# Changing a nanobody residue by residue against an XRE family regulator

A phenylalanine in a loop is the most distinctive residue of this site, an aromatic ring on a surface rich in glutamates and lysines. The target is an XRE family transcriptional regulator from Bacteroidota, possibly a single domain of it, and the binder was a 122-residue nanobody.

Target sequence: MDIQMEIFLKLLETVHFNQSEFARIVGKPPERVSEWKNGKHLPSFKQLLVMADKLGYNLNVELVKQRKIKKA

Starting nanobody: QVQLQESGGGLVQPGGSLTLSCAASGYWSRIYVIGWFRQAPGKENEGVAAINMRLNTLTYADSVKGRFTISRDNAKDTVYLRMNSLKPEDTAIYYCASLAYDPELGENRDYWGQGTQVTVSS

This is the structural model for those sequences.
């Protein structure tokens, strides 16, 4: 699953997956939210940041170093 | 395609308990979110409780926090809603619903059960 889809679902979770309430809070048409749930059109990272802010959340990004498998 | 079948509804007195079950058939491993919605006569559909299947996180509506518990049994492809301290205001048709990837359509789809009636009255 795309990272944008995961973030979008986490944002929906903050309103208990109530699509109409989500659309109202983030200021988007309900059909736009349905299109994002569909998965063929995903919100951009900039859009996710704006929606998170309107819901009262910060999005933090972290890089985790991969473990080296082959050594010496 | 996911098919959802609710069971466990019924008539109960205030303060009583019920446990709802939702058996899923189809693409259990492709479900992103599964949970419960309810609709009382003349009211809008309301999200009650849900599981984010990828993050294994739970959410509850404020009206049911502390009284309802959602859980799952991955071996049985089943989600449960244990409802305690029931009130007349909990009277509604309860629907199991999910958002899942449908590989035949190449997109995500909402899947709903047919609903099970919960009635709380003396």
């Amino acid at each position: 699953m795309d990272i944008q889809m995961e973030i979008f679902l986490k944002l929906l979770e903050t309103v208990h997956f109530n699509q109409s309430e989500f659309a109202r809070i983030v200021g988007k048409p309900p059909e736009r939210v349905s299109e994002w749930k569909n998965g063929k059109h995903l919100p951009s990272f900039k859009q996710l940041l704006v929606m998170a802010d309107k819901l009262g959340y910060n999005l933090n990004v972290e890089l985790v170093k991969q473990r080296k498998i082959k050594k010496a | 395609q996911v098919q959802l079948q609710e069971s466990g509804g019924g008539l109960v007195q205030p303060g009583g308990s019920l446990t709802l079950s939702c058996a899923a058939s189809g693409y259990w491993s492709r479900i992103y979110v599964i949970g419960w919605f309810r609709q009382a006569p003349g009211k809008e559909n309301e999200g009650v409780a849900a599981i984010n299947m990828r993050l294994n996180t739970l959410t509850y509506a404020d009206s049911v926090k502390g009284r309802f518990t959602i859980s799952r049994d991955n071996a049985k492809d089943t989600v449960y809603l244990r409802m305690n301290s029931l009130k007349p205001e909990d009277t509604a048709i309860y629907y199991c619903a999910s958002l899942a990837y449908d590989p035949e359509l190449g997109e995500n789809r909402d899947y709903w059960g047919q609903g099970t009636q919960v009635t709380v009255s003396s």

Positions are numbered sequentially along each chain, not by an antibody scheme. In the starting model, that phenylalanine, target F17, lay against binder V33, F37, A50 and T59. CDR2 reached target E13, while CDR3 met target K37, N38 and K40.

All structures and binding effects here were computed, and only experiments could confirm them. Each trial changed one binder residue in the current lead, meaning the best design up to that point.

## Trial 1: N to A at position 52

With alanine at this CDR2 position, the design ranked far worse than the start. N52 had hydrogen bonded to target E13, which a methyl group cannot do. No reliable pose emerged for the variant, suggesting that the amide helped locate the loop.

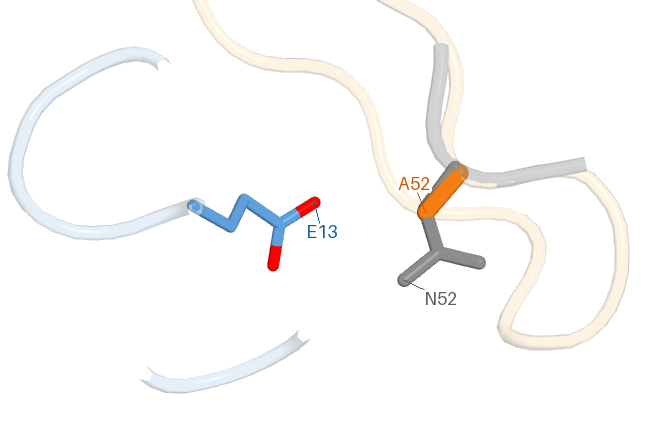
N to A at position 52 beside target E13, with the old side chain gray, the new one orange and the target blue. The close-ups each come from a single predicted structure, whose polar contacts are dashed; the discussion ignores those that don't recur across predictions.

## Trial 2: R to A at position 54

Computed binding went up with alanine, and this became the current lead. R54 in CDR2 had rested against target M1, which A54 only grazed. Elsewhere, binder E44 gained a salt bridge to target R24, and binder L55 reached target E6. Removing the long arginine may have let the nanobody settle more closely.

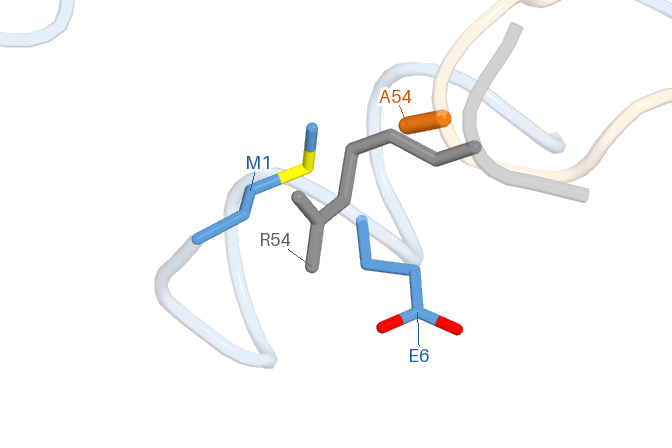
R to A at position 54, with target M1 and E6.

## Trial 3: L to G at position 99

Glycine in this part of CDR3 ranked far worse than the current lead. L99 had leaned on target K37, whose long hydrocarbon stem suits a nonpolar neighbor. Glycine removes that surface and loosens the backbone, and the complex could no longer be modelled with confidence.

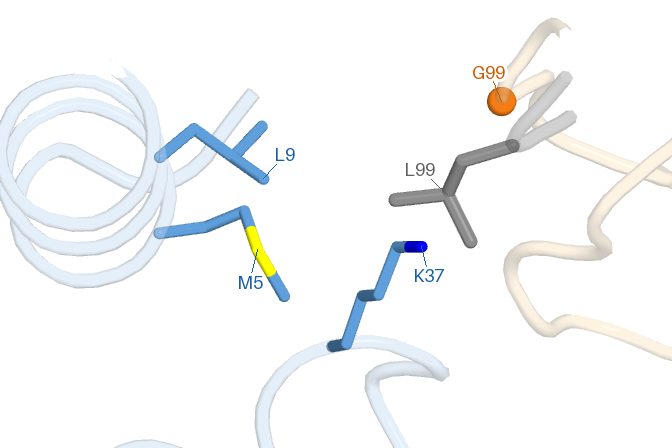
L to G at position 99, with target M5, L9 and K37.

## Trial 4: L to N at position 99

Asparagine also sent computed binding sharply down, leaving no dependable pose. It is close to leucine in size but polar. Taken with the glycine result, this suggests that the contact with target K37 needed hydrophobic bulk, so L99 stayed.

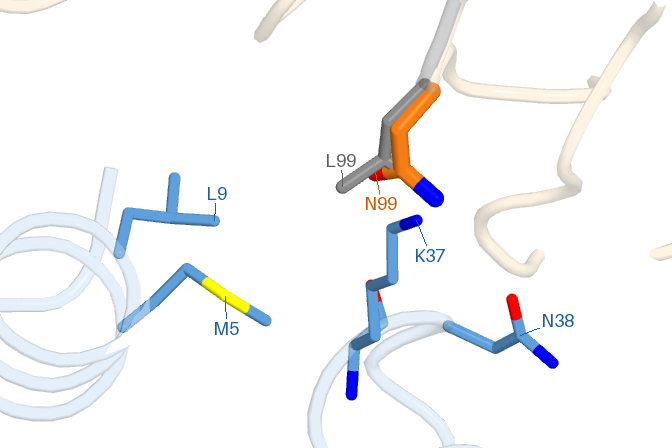
L to N at position 99, with target M5, L9, K37 and N38.

## Trial 5: D to Y at position 110

The modelled interface deteriorated badly with tyrosine. D110 in CDR3 had formed a salt bridge with target K37, and the variant had no convincing placement on the target. Lost charge, added bulk or both could have been responsible.

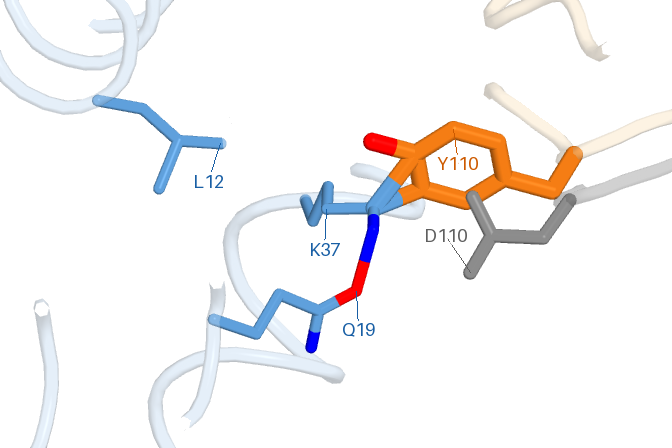
D to Y at position 110, with target L12, Q19 and K37.

## Trial 6: V to I at position 33

Isoleucine ranked worse at this CDR1 position. V33 had touched both L9 and F17 of the target, whereas I33 kept only F17. The extra carbon added no contact, perhaps because the branched side chain fitted the space awkwardly.

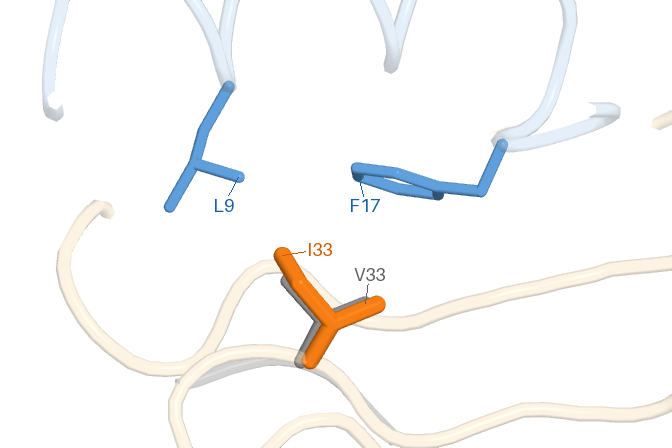
V to I at position 33, with target L9 and F17.

## Trial 7: Y to L at position 32

Leucine improved the modelled interface and was carried forward alongside A54. Y32 in CDR1 had lain against M1 at the target's N-terminus, while L32 met target L9 instead. A leucine held in a helix plausibly offered a steadier hydrophobic partner than the end of the chain.

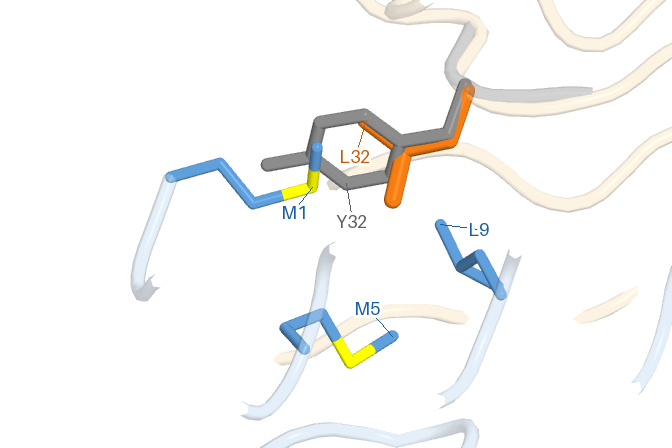
Y to L at position 32, with target M1, M5 and L9.

## Trial 8: N to L at position 108

Computed binding fell steeply with leucine, and the pose became uncertain. N108 in CDR3 had hydrogen bonded to the backbone of target K37, and it also lay against target N38, pairing with it backbone to backbone. Leucine is similar in size but has no polar side-chain group to offer the target's main chain.

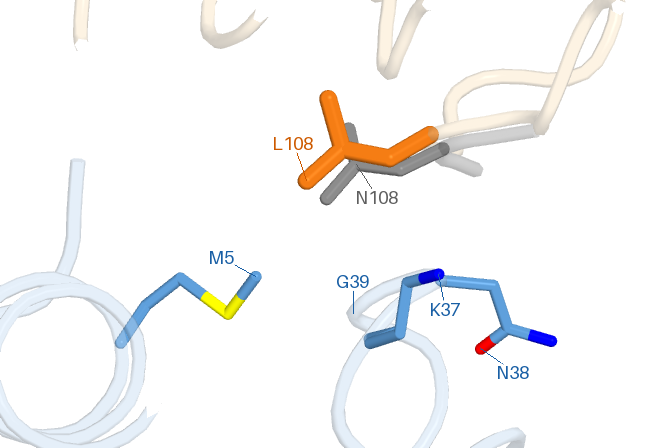
N to L at position 108, with target M5, K37, N38 and G39.

## Trial 9: T to N at position 57

The asparagine variant ranked worse than the current lead. Like T57, N57 hydrogen bonded to target E13 from CDR2, and it even added some packing against that residue. These contacts do not account for the decline, and threonine was kept.

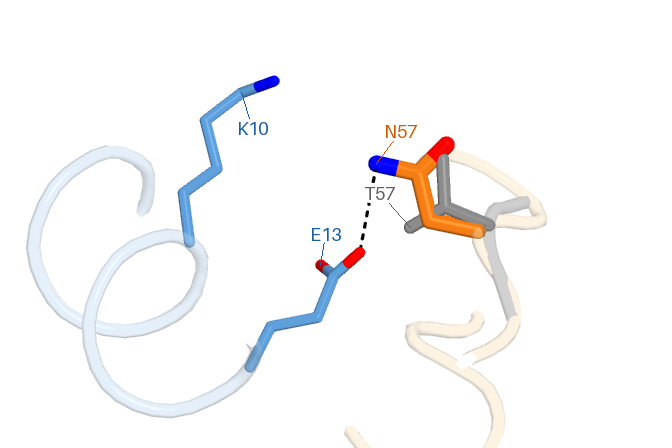
T to N at position 57, with target K10 and E13.

## Trial 10: N to D at position 52

Aspartate ranked far worse and gave no trustworthy pose. In the current lead, N52 hydrogen bonded to target E13 and also touched target F17. Aspartate has nearly the same shape, but it replaces a hydrogen bond donor with a negative charge, which the glutamate probably repelled.

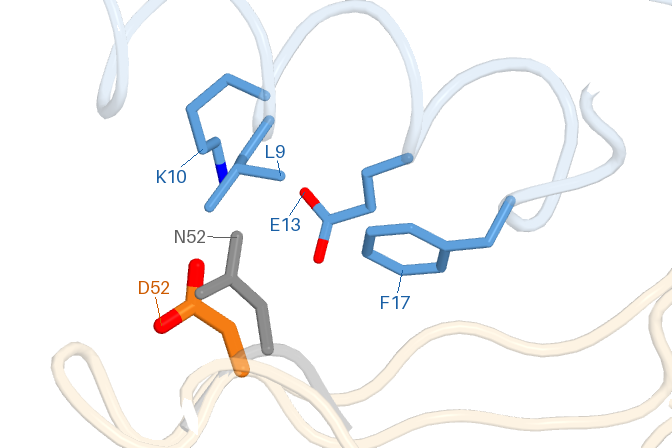
N to D at position 52, with target L9, K10, E13 and F17.

## Trial 11: L to F at position 32

Computed binding went down with phenylalanine. The ring gave up leucine's contact with target L9 and lay against target M1, as the original tyrosine had. Since both aromatics behaved this way, leucine's advantage probably came from its shape rather than from simply lacking a hydroxyl.

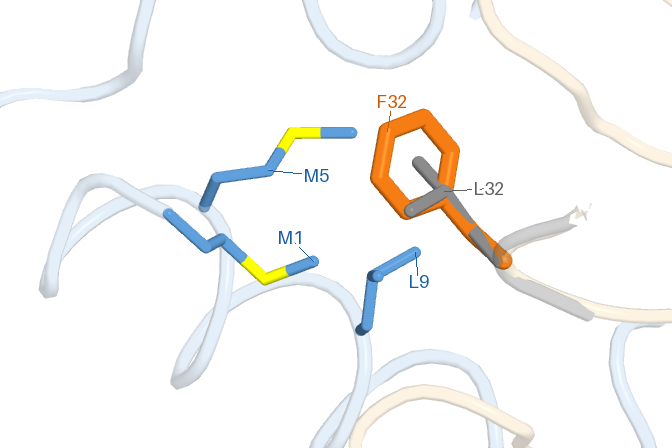
L to F at position 32, with target M1, M5 and L9.

## Trial 12: L to F at position 58

Phenylalanine left the ranking essentially unchanged, so the current lead stood. Both L58 and F58 made only marginal contact with target E13. Although its CDR2 neighbors engaged the target directly, this side chain apparently sat too far out to matter much.

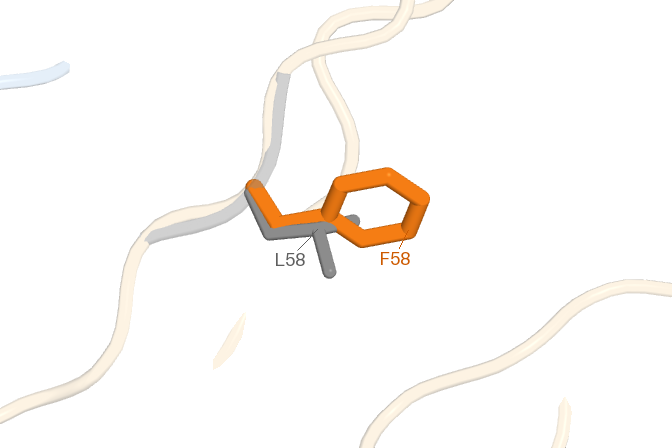
L to F at position 58, with no target residue near enough to draw.

## Trial 13: N to Q at position 108

The modelled interface deteriorated with glutamine, though less than it had with leucine. Q108 kept the packing and backbone pairing with target N38, but its other hydrogen bond moved from the backbone of target K37 to that of G39. Binder E107 also lost its packing against target K40. The position seemed to need both an amide and asparagine's shorter reach.

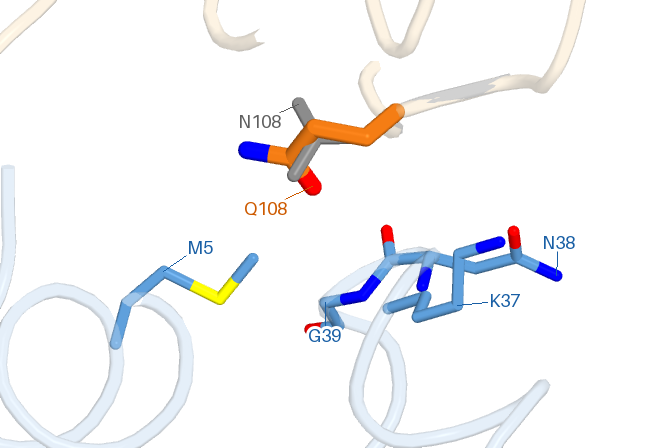
N to Q at position 108, with target M5, K37, N38 and G39.

## Trial 14: N to Y at position 52

Tyrosine brought a large drop in computed binding. Y52 still hydrogen bonded to target E13 and spread across target E6, L9, K10 and E13, but it lost asparagine's contact with F17, and the pose shifted. Binder T57 and T59 found new hydrogen bonds to target E6 and E13 respectively, and binder L99 met target L9.

Meanwhile, binder V33 and A50 came away from target F17, and binder L55 left target K10. The new contacts apparently could not make up for that disruption. All the substitutions at position 52 pointed to a need for a small, neutral hydrogen bond donor.

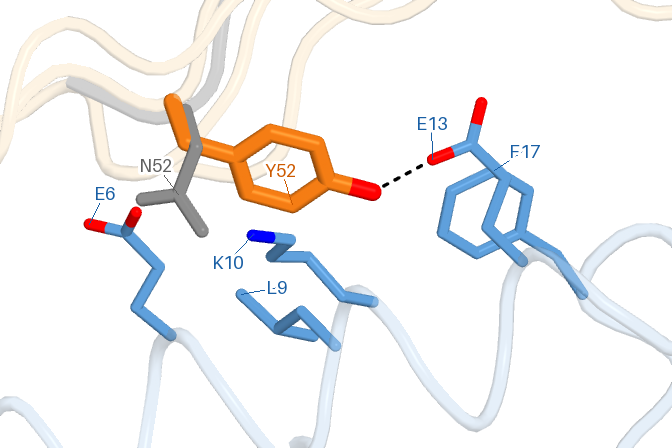
N to Y at position 52, with the old binder laid onto the new pose beside target E6, L9, K10, E13 and F17.

## Trial 15: T to L at position 59

With leucine here in CDR2, the design ranked far worse. T59 had hydrogen bonded to target H16 and the backbone of target E13, while nestling against E13, H16 and F17. Leucine is larger and has no hydroxyl, either of which might explain why the variant could not be placed reliably.

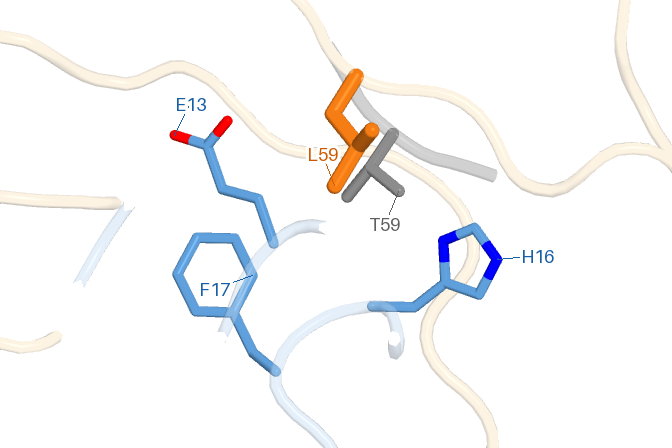
T to L at position 59, with target E13, H16 and F17.

## Trial 16: V to Y at position 33

The modelled interface improved with tyrosine, which joined L32 and A54 in the current lead. V33 had by then been touching only target F17. Y33 kept that contact, extended to target L9 and L12, and hydrogen bonded to target K37. Unlike isoleucine, it apparently had the reach to cover the hydrophobic patch and meet the lysine at its edge.

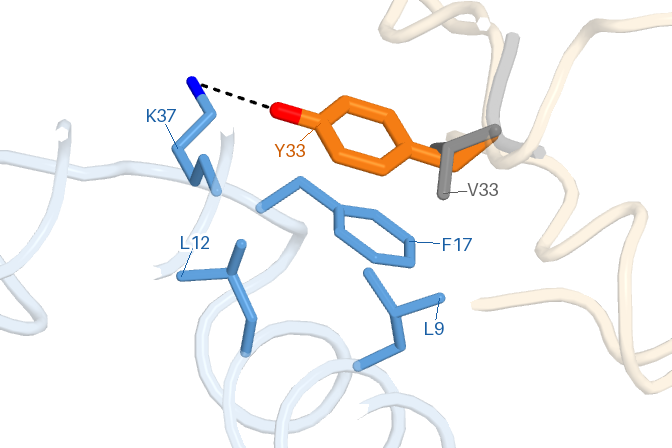
V to Y at position 33, with target L9, L12, F17 and K37.

## Trial 17: Y to F at position 33

Removing the hydroxyl lowered computed binding. F33 lay against target F17 and K37, but the hydrogen bond to K37 was gone, as were the contacts with target L9 and L12. The hydroxyl may therefore have helped orient the ring over those leucines, and Y33 remained.

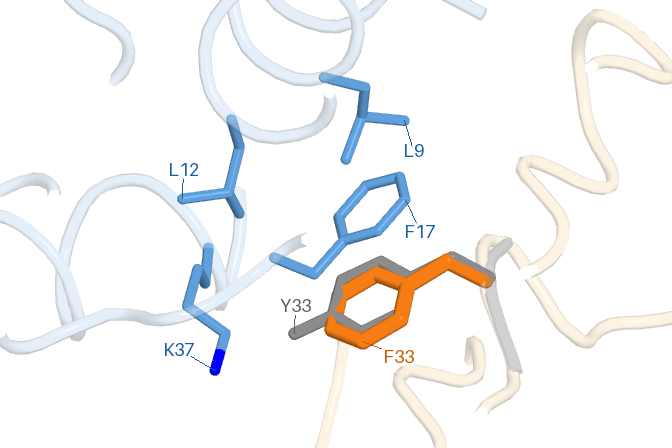
Y to F at position 33, with target L9, L12, F17 and K37.

## Trial 18: L to Y at position 55

Tyrosine at this CDR2 position ranked worse. Y55 kept leucine's packing against target E6 and K10 and added a hydrogen bond to E6, but binder A54 lost touch with target M1. The larger ring may have nudged the loop, and a hydrogen bond that competes with water often adds little.

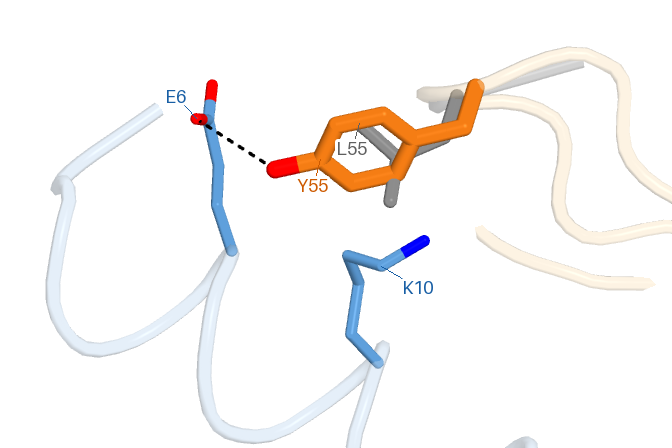
L to Y at position 55, with target E6 and K10.

## Trial 19: E to Y at position 107

Computed binding held about level with tyrosine, and the current lead kept its glutamate. Y107 preserved the CDR3 packing against target N38 and K40 but gave up the salt bridge to K40. Either that charge pair contributed little or the ring made up for it.

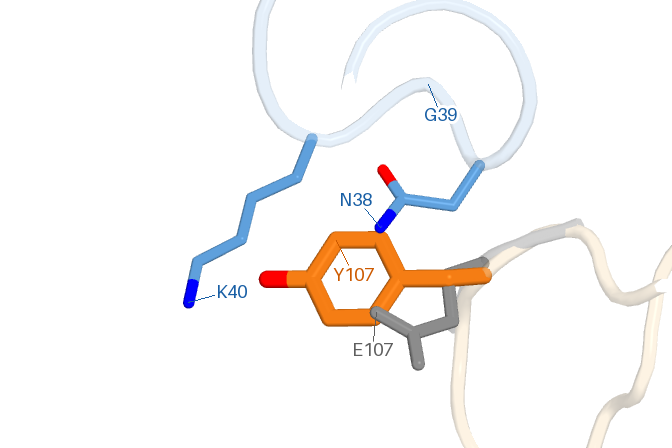
E to Y at position 107, with target N38, G39 and K40.

## The final design

The best design came from trial 16 and carried R to A at position 54, Y to L at position 32 and V to Y at position 33. It ranked far better than the start, and its interface was predicted with confidence.

Final nanobody: QVQLQESGGGLVQPGGSLTLSCAASGYWSRILYIGWFRQAPGKENEGVAAINMALNTLTYADSVKGRFTISRDNAKDTVYLRMNSLKPEDTAIYYCASLAYDPELGENRDYWGQGTQVTVSS

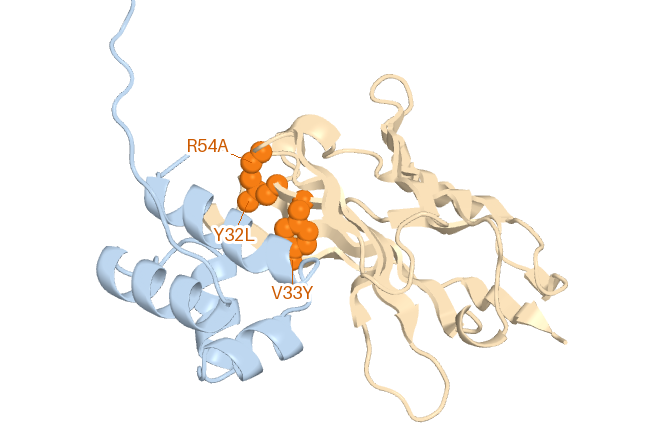
The final complex, with the target pale blue, the binder pale orange and the side chains that differ from the start as orange spheres.

## What this target wants from a binder

The predictions favored covering the hydrophobic patch of target L9, L12 and F17. Binder position 32 did best with leucine, and position 33 with tyrosine, whose hydroxyl also reached target K37. Binder F37 and A50 bordered target F17 too, though neither was varied.

Around target E13 and H16, the models preferred compact, neutral polar side chains: binder N52, T57 and T59. Nearby, alanine did better than arginine at position 54, and leucine better than tyrosine at 55. Around target K37, they favored hydrophobic bulk at binder position 99, a short amide at 108 and aspartate at 110. Positions 58 and 107 each tolerated the one aromatic tried.

The predictions argued against negative charge or a large ring at position 52, against removing the hydrogen bonding groups at 33, 52, 59 and 108, and against a tiny or polar residue at 99. Extra contacts alone did not raise computed binding, and were best avoided when they came at the cost of the fit around target F17.